# Reading a nanobody interface on THEM4

The nanobody covers a mixed surface on acyl-coenzyme A thioesterase THEM4 from a Bacillota bacterium: a helix with exposed hydrophobic side chains, a strand offering charges and backbone hydrogen bonds, and segments near both termini.

Target sequence: MDFIDDGKCFACGPRNPIGLKLKFRMDDKGRAVAVFEPGEEFQGFAGVVHGGIVCALLDEAMAWALILRGKLAVTVTLSARFRRPVRVGSKVTVSGELVKSGSARHVLRSEIRDASGELAAEAEGTFLVVSDVQPREVGHEDRT

Starting nanobody: EVQLVESGGGLVQAGGSLRLSCVASGITIGSGVKAWYRQPPGNERDWVATIHGGSTLYADSVKGRFTVSRDNAKNTLYLQMNSLEPEDTATYYCNDFDHRIWGQGTLVTVSS

The predicted pose of the binder on its target:
Amino acid sequence: MDFIDDGKCFACGPRNPIGLKLKFRMDDKGRAVAVFEPGEEFQGFAGVVHGGIVCALLDEAMAWALILRGKLAVTVTLSARFRRPVRVGSKVTVSGELVKSGSARHVLRSEIRDASGELAAEAEGTFLVVSDVQPREVGHEDRT
Amino acid sequence: EVQLVESGGGLVQAGGSLRLSCVASGITIGSGVKAWYRQPPGNERDWVATIHGGSTLYADSVKGRFTVSRDNAKNTLYLQMNSLEPEDTATYYCNDFDHRIWGQGTLVTVSS
């Protein structure tokens, strides 16, 4: 089965019209890092980002820790802990870290910190690598 | 229009060195995440190295031998390859993760 990135990922896809449009960078410890300012379209209760969106942020950061290492992966498990509300209109920093590489499955951790640097949420997940990062077809780079 | 163009490949003897270049247009080479990949003849494309800012990651097979760097003034990404072995023979590609684009590749052949 081919897992294809067509640019419409809800979390990082630039072509998803309702997506989060996260842009991950790499810090000096090799962690995936993105800054996100949630709009009210992502809220659950008034002024508070929906827990499912928080999970999407946590999951994507872990996936990007593998993408930075040239691997595409699918989430096998995701265990999240919500510590503080993520507020609409406040920037957060989401980060992902490779904890352990196995032969079949990899263990990742992620966290969200608010503008004051306080931990708002965190997760651990296991991921299955399904391919290396590849263009869809040879010689048709614009098609990705 | 965003483009990445690799060059600098060629034939080199085992133990030798070679420097690959990737010239970018339409983007700034120093922004976002860039990577080098290689595709050995008849095999899948393998990840070689990733760079963002001053931070780098390397595949285990090339650590200590290959160095990724950039020249922002020339908008160019480099891969310095030292202590080359026949197993390094491949077409090398640079990649920009944010724009999901690849170059056309440059062939490196390492002879015994």
């Amino acid at each position: 089965m081919d897992f294809i990135d067509d640019g419409k990922c809800f979390a990082c896809g630039p072509r998803n019209p309702i997506g989060l449009k996260l842009k991950f960078r790499m810090d000096d410890k090799g962690r995936a890092v993105a800054v996100f300012e949630p709009g009210e379209e992502f809220q659950g209760f008034a002024g508070v980002v929906h827990g499912g969106i928080v999970c999407a942020l946590l999951d994507e950061a872990m996936a990007w820790a593998l993408i930075l290492r040239g691997k595409l992966a699918v989430t096998v498990t995701l265990s999240a802990r919500f510590r503080r509300p993520v507020r609409v209109g406040s920037k957060v920093t989401v980060s992902g870290e490779l904890v352990k590489s196995g032969s079949a499955r990899h263990v990742l951790r992620s966290e969200i910190r608010d503008a004051s640097g306080e931990l708002a949420a965190e997760a651990e997940g296991t991921f299955l690598v399904v391919s290396d990062v590849q263009p869809r077809e040879v010689g048709h780079e614009d098609r990705t | 229009e965003v483009q990445l163009v690799e060059s600098g490949g060629g034939l080199v003897q085992a133990g030798g060195s070679l420097r690959l270049s990737c010239v970018a247009s339409g983007i700034t080479i120093g922004s976002g995440v860039k990577a080098w990949y290689r595709q050995p003849p008849g095999n899948e494309r393998d990840w070689v190295a990733t760079i963002h800012g001053g931070s780098t990651l390397y595949a285990d097979s090339v650590k200590g031998r290959f160095t990724v760097s950039r020249d922002n003034a020339k908008n160019t990404l480099y891969l310095q390859m030292n202590s080359l072995e026949p197993e390094d023979t491949a077409t090398y590609y640079c990649n920009d993760f944010d724009h999901r684009i690849w170059g056309q590749g440059t062939l490196v052949t390492v002879s015994s």

Numbering is sequential along each chain, without an antibody scheme. Initially, the binder's CDR2 lies along target R25 to D28, and all three CDRs meet target L68 on the helix. The framework covers target R69, G70 and V133 to P135. All structures and binding changes here come from a model's assessment of each predicted interface, not from measurement.

## 1. H52->L

H52->L, in CDR2, is predicted to bind far worse than the starting design. The histidine rests against target R25 and M26 and hydrogen-bonds to the M26 backbone. Leucine's side chain cannot form that bond, which may be why the model finds no reliable complex.

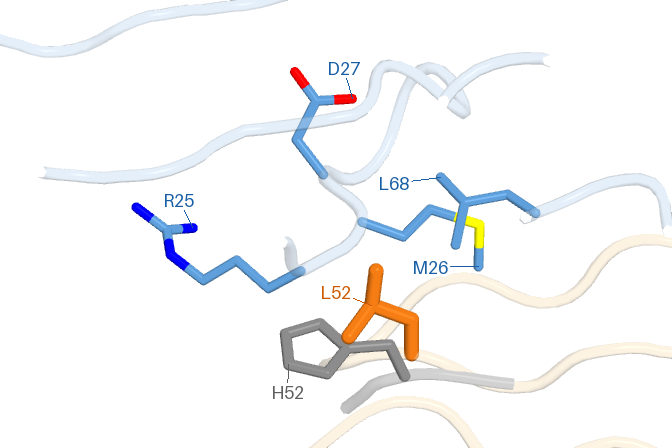
H52->L overlaid on the starting pose, with the old side chain gray, the new one orange, and target R25, M26, D27 and L68 blue. The close-ups each come from a single predicted structure, whose polar contacts are dashed; only those that persist from model to model count as bonds in the text.

## 2. S55->G

S55->G, also in CDR2, is predicted to bind far worse. Serine hydrogen-bonds to the backbone of target D27 and D28. Glycine removes the hydroxyl and may loosen the loop, although this mutant's placement is too uncertain to tell.

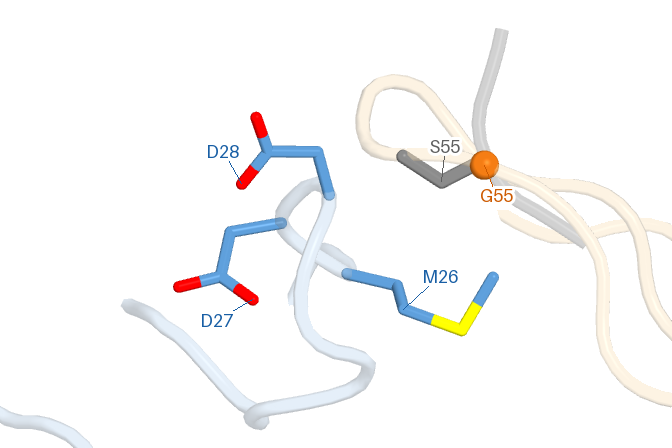
S55->G overlaid on the starting pose beside target M26, D27 and D28.

## 3. H52->F

With H52->F, predicted binding is far worse, and the starting design remains the current lead. No dependable pose emerges. Phenylalanine keeps a flat ring but lacks histidine's nitrogens, suggesting that a ring alone is insufficient beside the target M26 backbone.

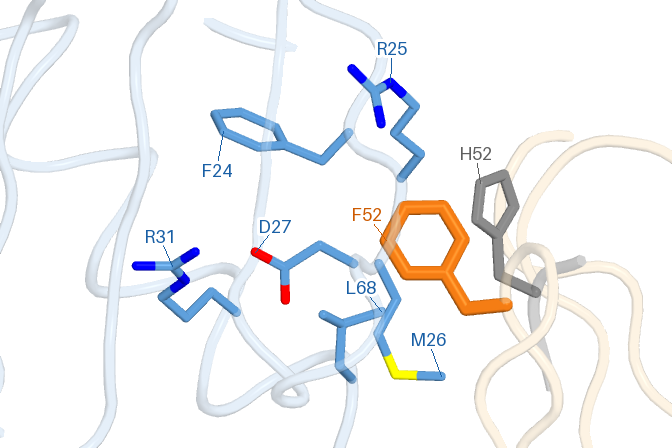
H52->F overlaid on the starting pose near target R25, M26 and D27.

## 4. H52->D

H52->D is predicted to bind far better and becomes the current lead. Aspartate keeps histidine's contacts with target R25 and M26, including the backbone hydrogen bond, so contacts alone do not explain the gain. Plausibly, a short, negative side chain suits the neighborhood of positive R25.

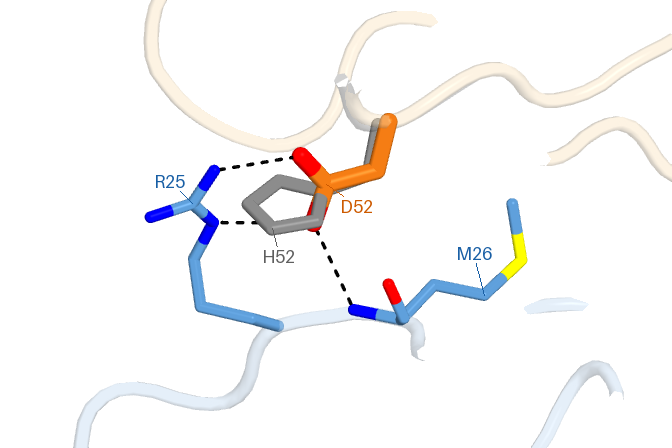
H52->D beside target R25 and M26.

## 5. S55->L

Added to the current lead, S55->L is predicted to bind worse. Leucine lies against target M26, D27 and D28 but gives up serine's hydrogen bonds. Elsewhere, binder V33 loses target R25 and binder T50 loses target M26, while binder R100 gains a bond to the target C12 backbone. The new contacts apparently fail to offset the losses.

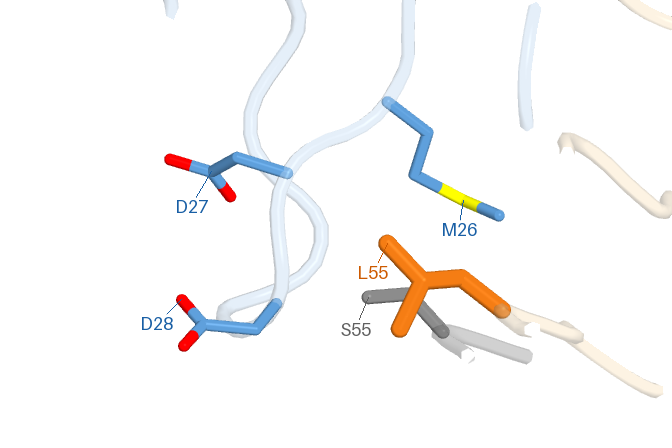
S55->L beside target M26, D27 and D28.

## 6. V33->P

V33->P, in CDR1, is predicted to bind better and is carried forward. Proline touches target R25 and L68, as valine does. Binder R45 and W47 gain backbone hydrogen bonds to target Q134 and D132, respectively, and binder T50 now packs against target L68, though binder S55 loses its bond to target D28. Proline restricts the backbone and may thereby adjust how the whole nanobody sits.

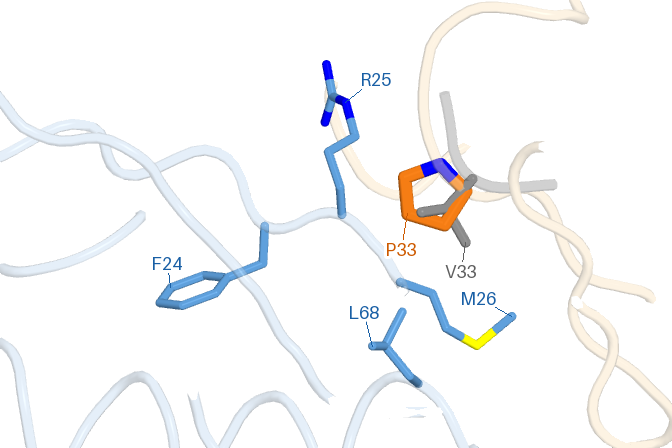
V33->P among target F24, R25, M26 and L68.

## 7. R100->Q

The CDR3 substitution R100->Q gives worse predicted binding, so arginine stays. Arginine forms a salt bridge with target D5, bonds to the C12 backbone and leans on P14. Neutral, shorter glutamine only grazes target D5, G7 and P14, suggesting that charge and reach matter here.

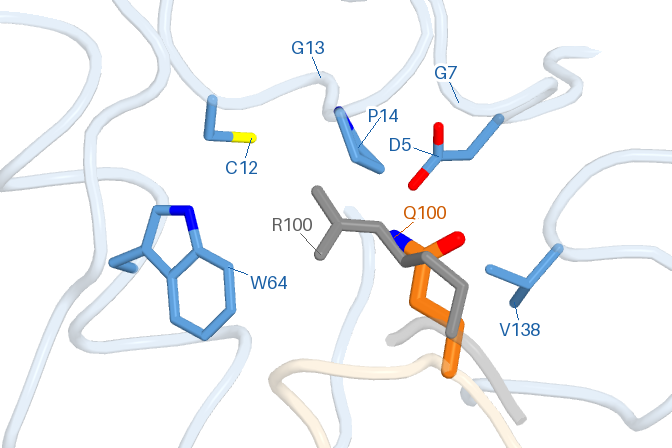
R100->Q near target D5, G7, C12 and P14.

## 8. S55->H

S55->H is predicted to bind about as well as the current lead and is not kept. Serine touches target M26 and bonds to the D27 backbone, whereas histidine rests against M26, D27 and D28 without that bond. The exchange appears roughly even.

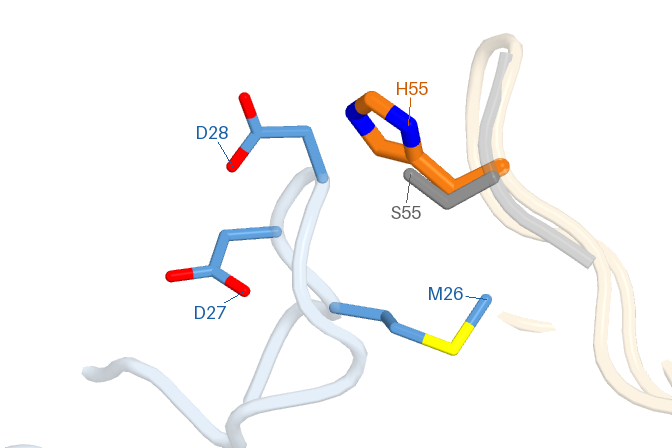
S55->H beside target M26, D27 and D28.

## 9. D52->Y

For D52->Y, predicted binding is far worse. Aspartate fits against target R25 and M26 and bonds to the M26 backbone, but the tyrosine mutant cannot be placed with confidence. Tyrosine can hydrogen-bond too, so the position probably needs its polar group on a compact side chain.

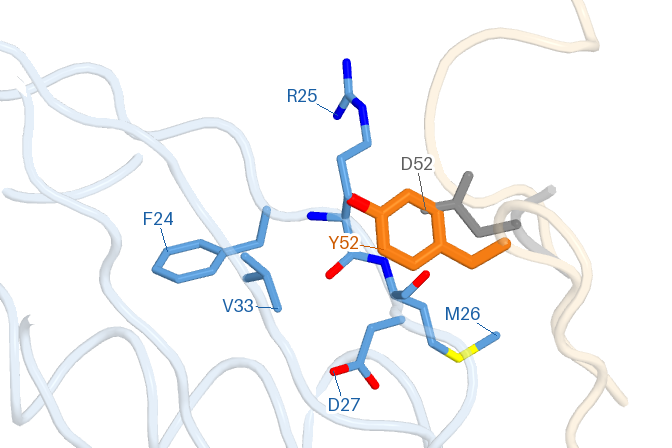
D52->Y overlaid on the current lead's pose beside target F24 to D27.

## 10. S55->G

On the current lead, S55->G leaves predicted binding essentially unchanged, and serine stays. Glycine only brushes target M26, D27 and D28, losing the bond to D27. Binder W47 also loses its bond to target D132, and binder T50 its packing against target L68.

Compare mutant 2: with binder D52 and P33 present, the interface seems less dependent on serine. A substitution's effect depends on its background.

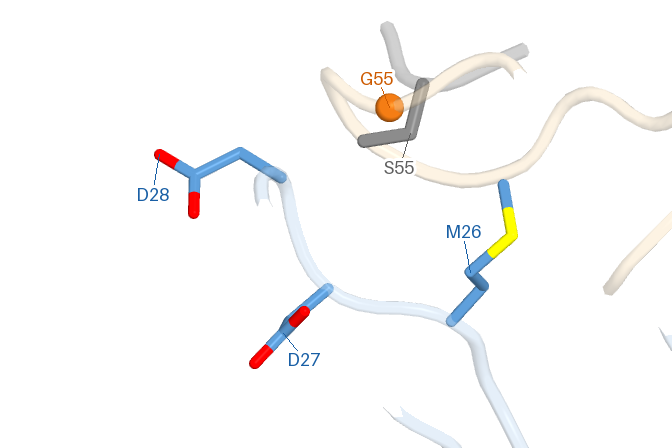
S55->G beside target M26, D27 and D28.

## 11. P33->L

P33->L is predicted to bind far worse. Leucine keeps proline's contacts with target R25 and L68 and adds M26 and W64, yet the three contacts gained in mutant 6 disappear. A bulkier side chain on a freer backbone may disturb the wider fit even while touching more locally.

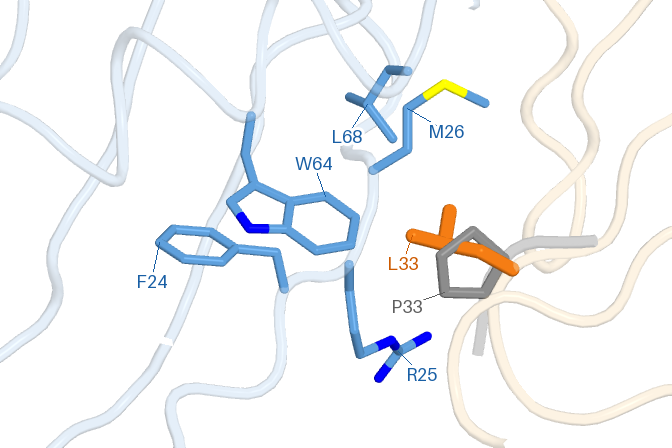
P33->L among target R25, M26, W64 and L68.

## 12. L57->K + F97->Y + H99->Y

Together, L57->K + F97->Y + H99->Y are predicted to bind far worse. In CDR2, leucine nestles against target M26, L68 and R69, while lysine merely skims G30. In CDR3, F97 contacts target W64, I67 and L68, but Y97 keeps only L68. Binder H99 has no steady partner, and Y99 hardly reaches target R136.

The pose also shifts. Placing a charge on a largely hydrophobic patch is a plausible cause, but no substitution is isolated.

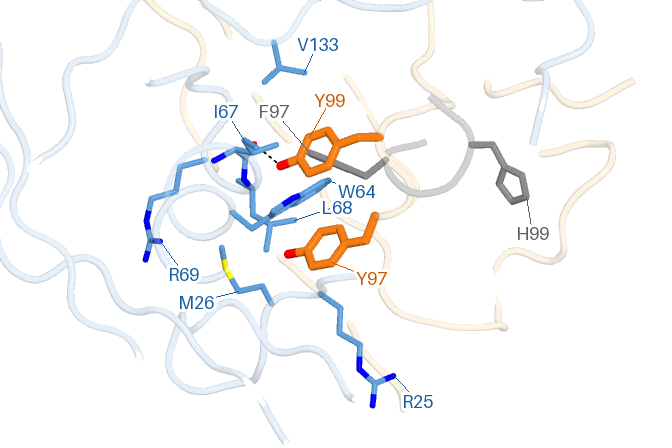
F97->Y and H99->Y with target W64, I67, L68 and R69.

## 13. S55->D + L57->N + I101->L

Predicted binding is far worse with S55->D + L57->N + I101->L, and no trustworthy pose results. Aspartate at 55 may repel target D27 and D28, and asparagine at 57 may forfeit leucine's packing against target M26, L68 and R69. Binder I101, in CDR3, has no steady target contact, though an indirect effect remains possible.

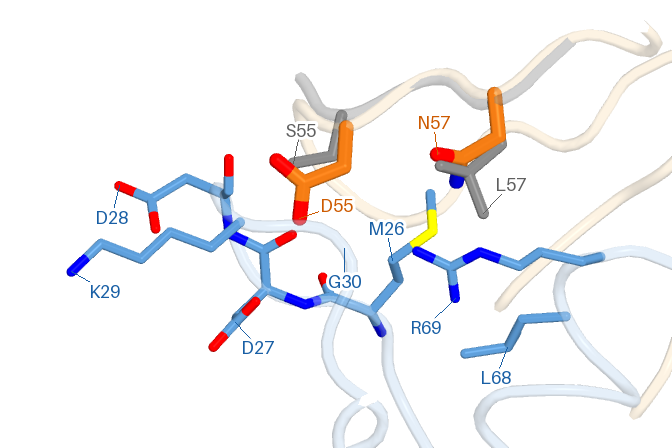
S55->D and L57->N overlaid on the current lead's pose near target M26, D27, D28, L68 and R69.

## 14. S31->D + F97->Y + D98->W

S31->D + F97->Y + D98->W is predicted to bind better and becomes the current lead. Position 31, in CDR1, only grazes target R25 before and after. Y97 keeps target W64 and I67, loses L68 and adds a hydrogen bond to the I67 backbone. In place of D98's salt bridge with target R25, W98 lies against K23 and R25 and bonds to the F24 backbone.

Target R25 now forms a salt bridge with binder D52, perhaps because its former partner is gone. Binder S55 regains its bond to target D28, while binder R100 loses its bond to target C12. Credit belongs to the combination.

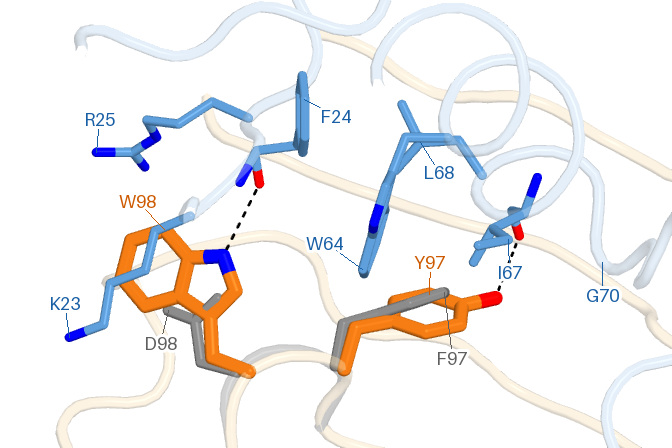
F97->Y and D98->W with target K23, F24, R25, W64 and I67.

## 15. P33->K + T50->K + R100->N

P33->K + T50->K + R100->N is predicted to bind far worse and is dropped. The model settles on no convincing complex. Binder P33 and T50 both pack against target L68, and T50 bonds to its backbone, so long, charged lysines probably fit poorly. Asparagine also cannot keep R100's salt bridge with target D5. These effects cannot be separated.

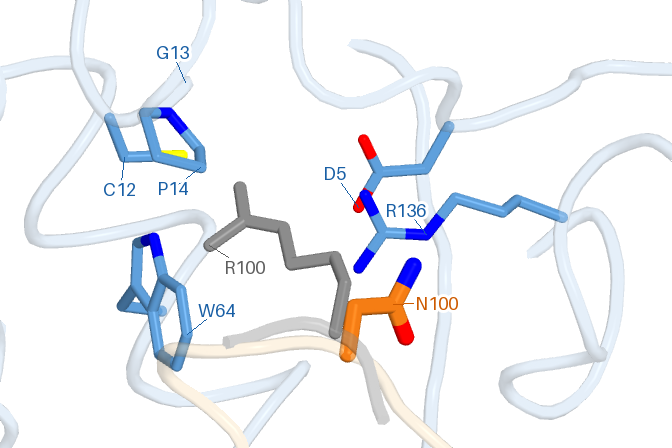
R100->N overlaid on the current lead's pose near target D5, C12 and P14.

## What this target wants from a binder

The best design is mutant 14, carrying S31->D + V33->P + H52->D + F97->Y + D98->W. It has a confidently modelled interface and is predicted to bind far better than the start.

Final nanobody: EVQLVESGGGLVQAGGSLRLSCVASGITIGDGPKAWYRQPPGNERDWVATIDGGSTLYADSVKGRFTVSRDNAKNTLYLQMNSLEPEDTATYYCNDYWHRIWGQGTLVTVSS

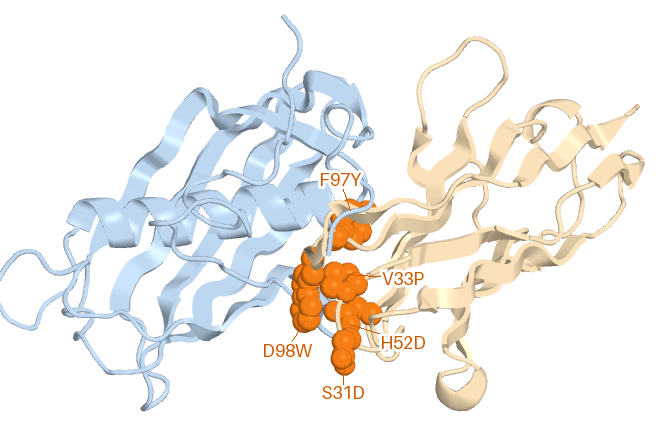
The final complex, with the target pale blue, the binder pale orange and side chains that differ from the start as orange spheres.

Along the target strand, the predictions favor a compact hydrogen-bonding residue at binder position 52, with aspartate beside target R25 the best tried. Over target L68, they favor proline at 33, and near target D5, arginine at 100. Binder position 55 tolerates serine, histidine or glycine once D52 and P33 are present.

Evidence from combinations alone supports hydrophobic L57, small polar T50, and aromatics at binder positions 97 and 98 that also bond to the target backbone. Framework residues Y37, R45, W47 and W102 complete the modelled interface but are untested.

The predictions disfavor leucine, phenylalanine or tyrosine at 52, leucine at 33 or 55, and loss of the positive charge at 100. More tentatively, they argue against lysines facing the target's hydrophobic M26 and L68 patch.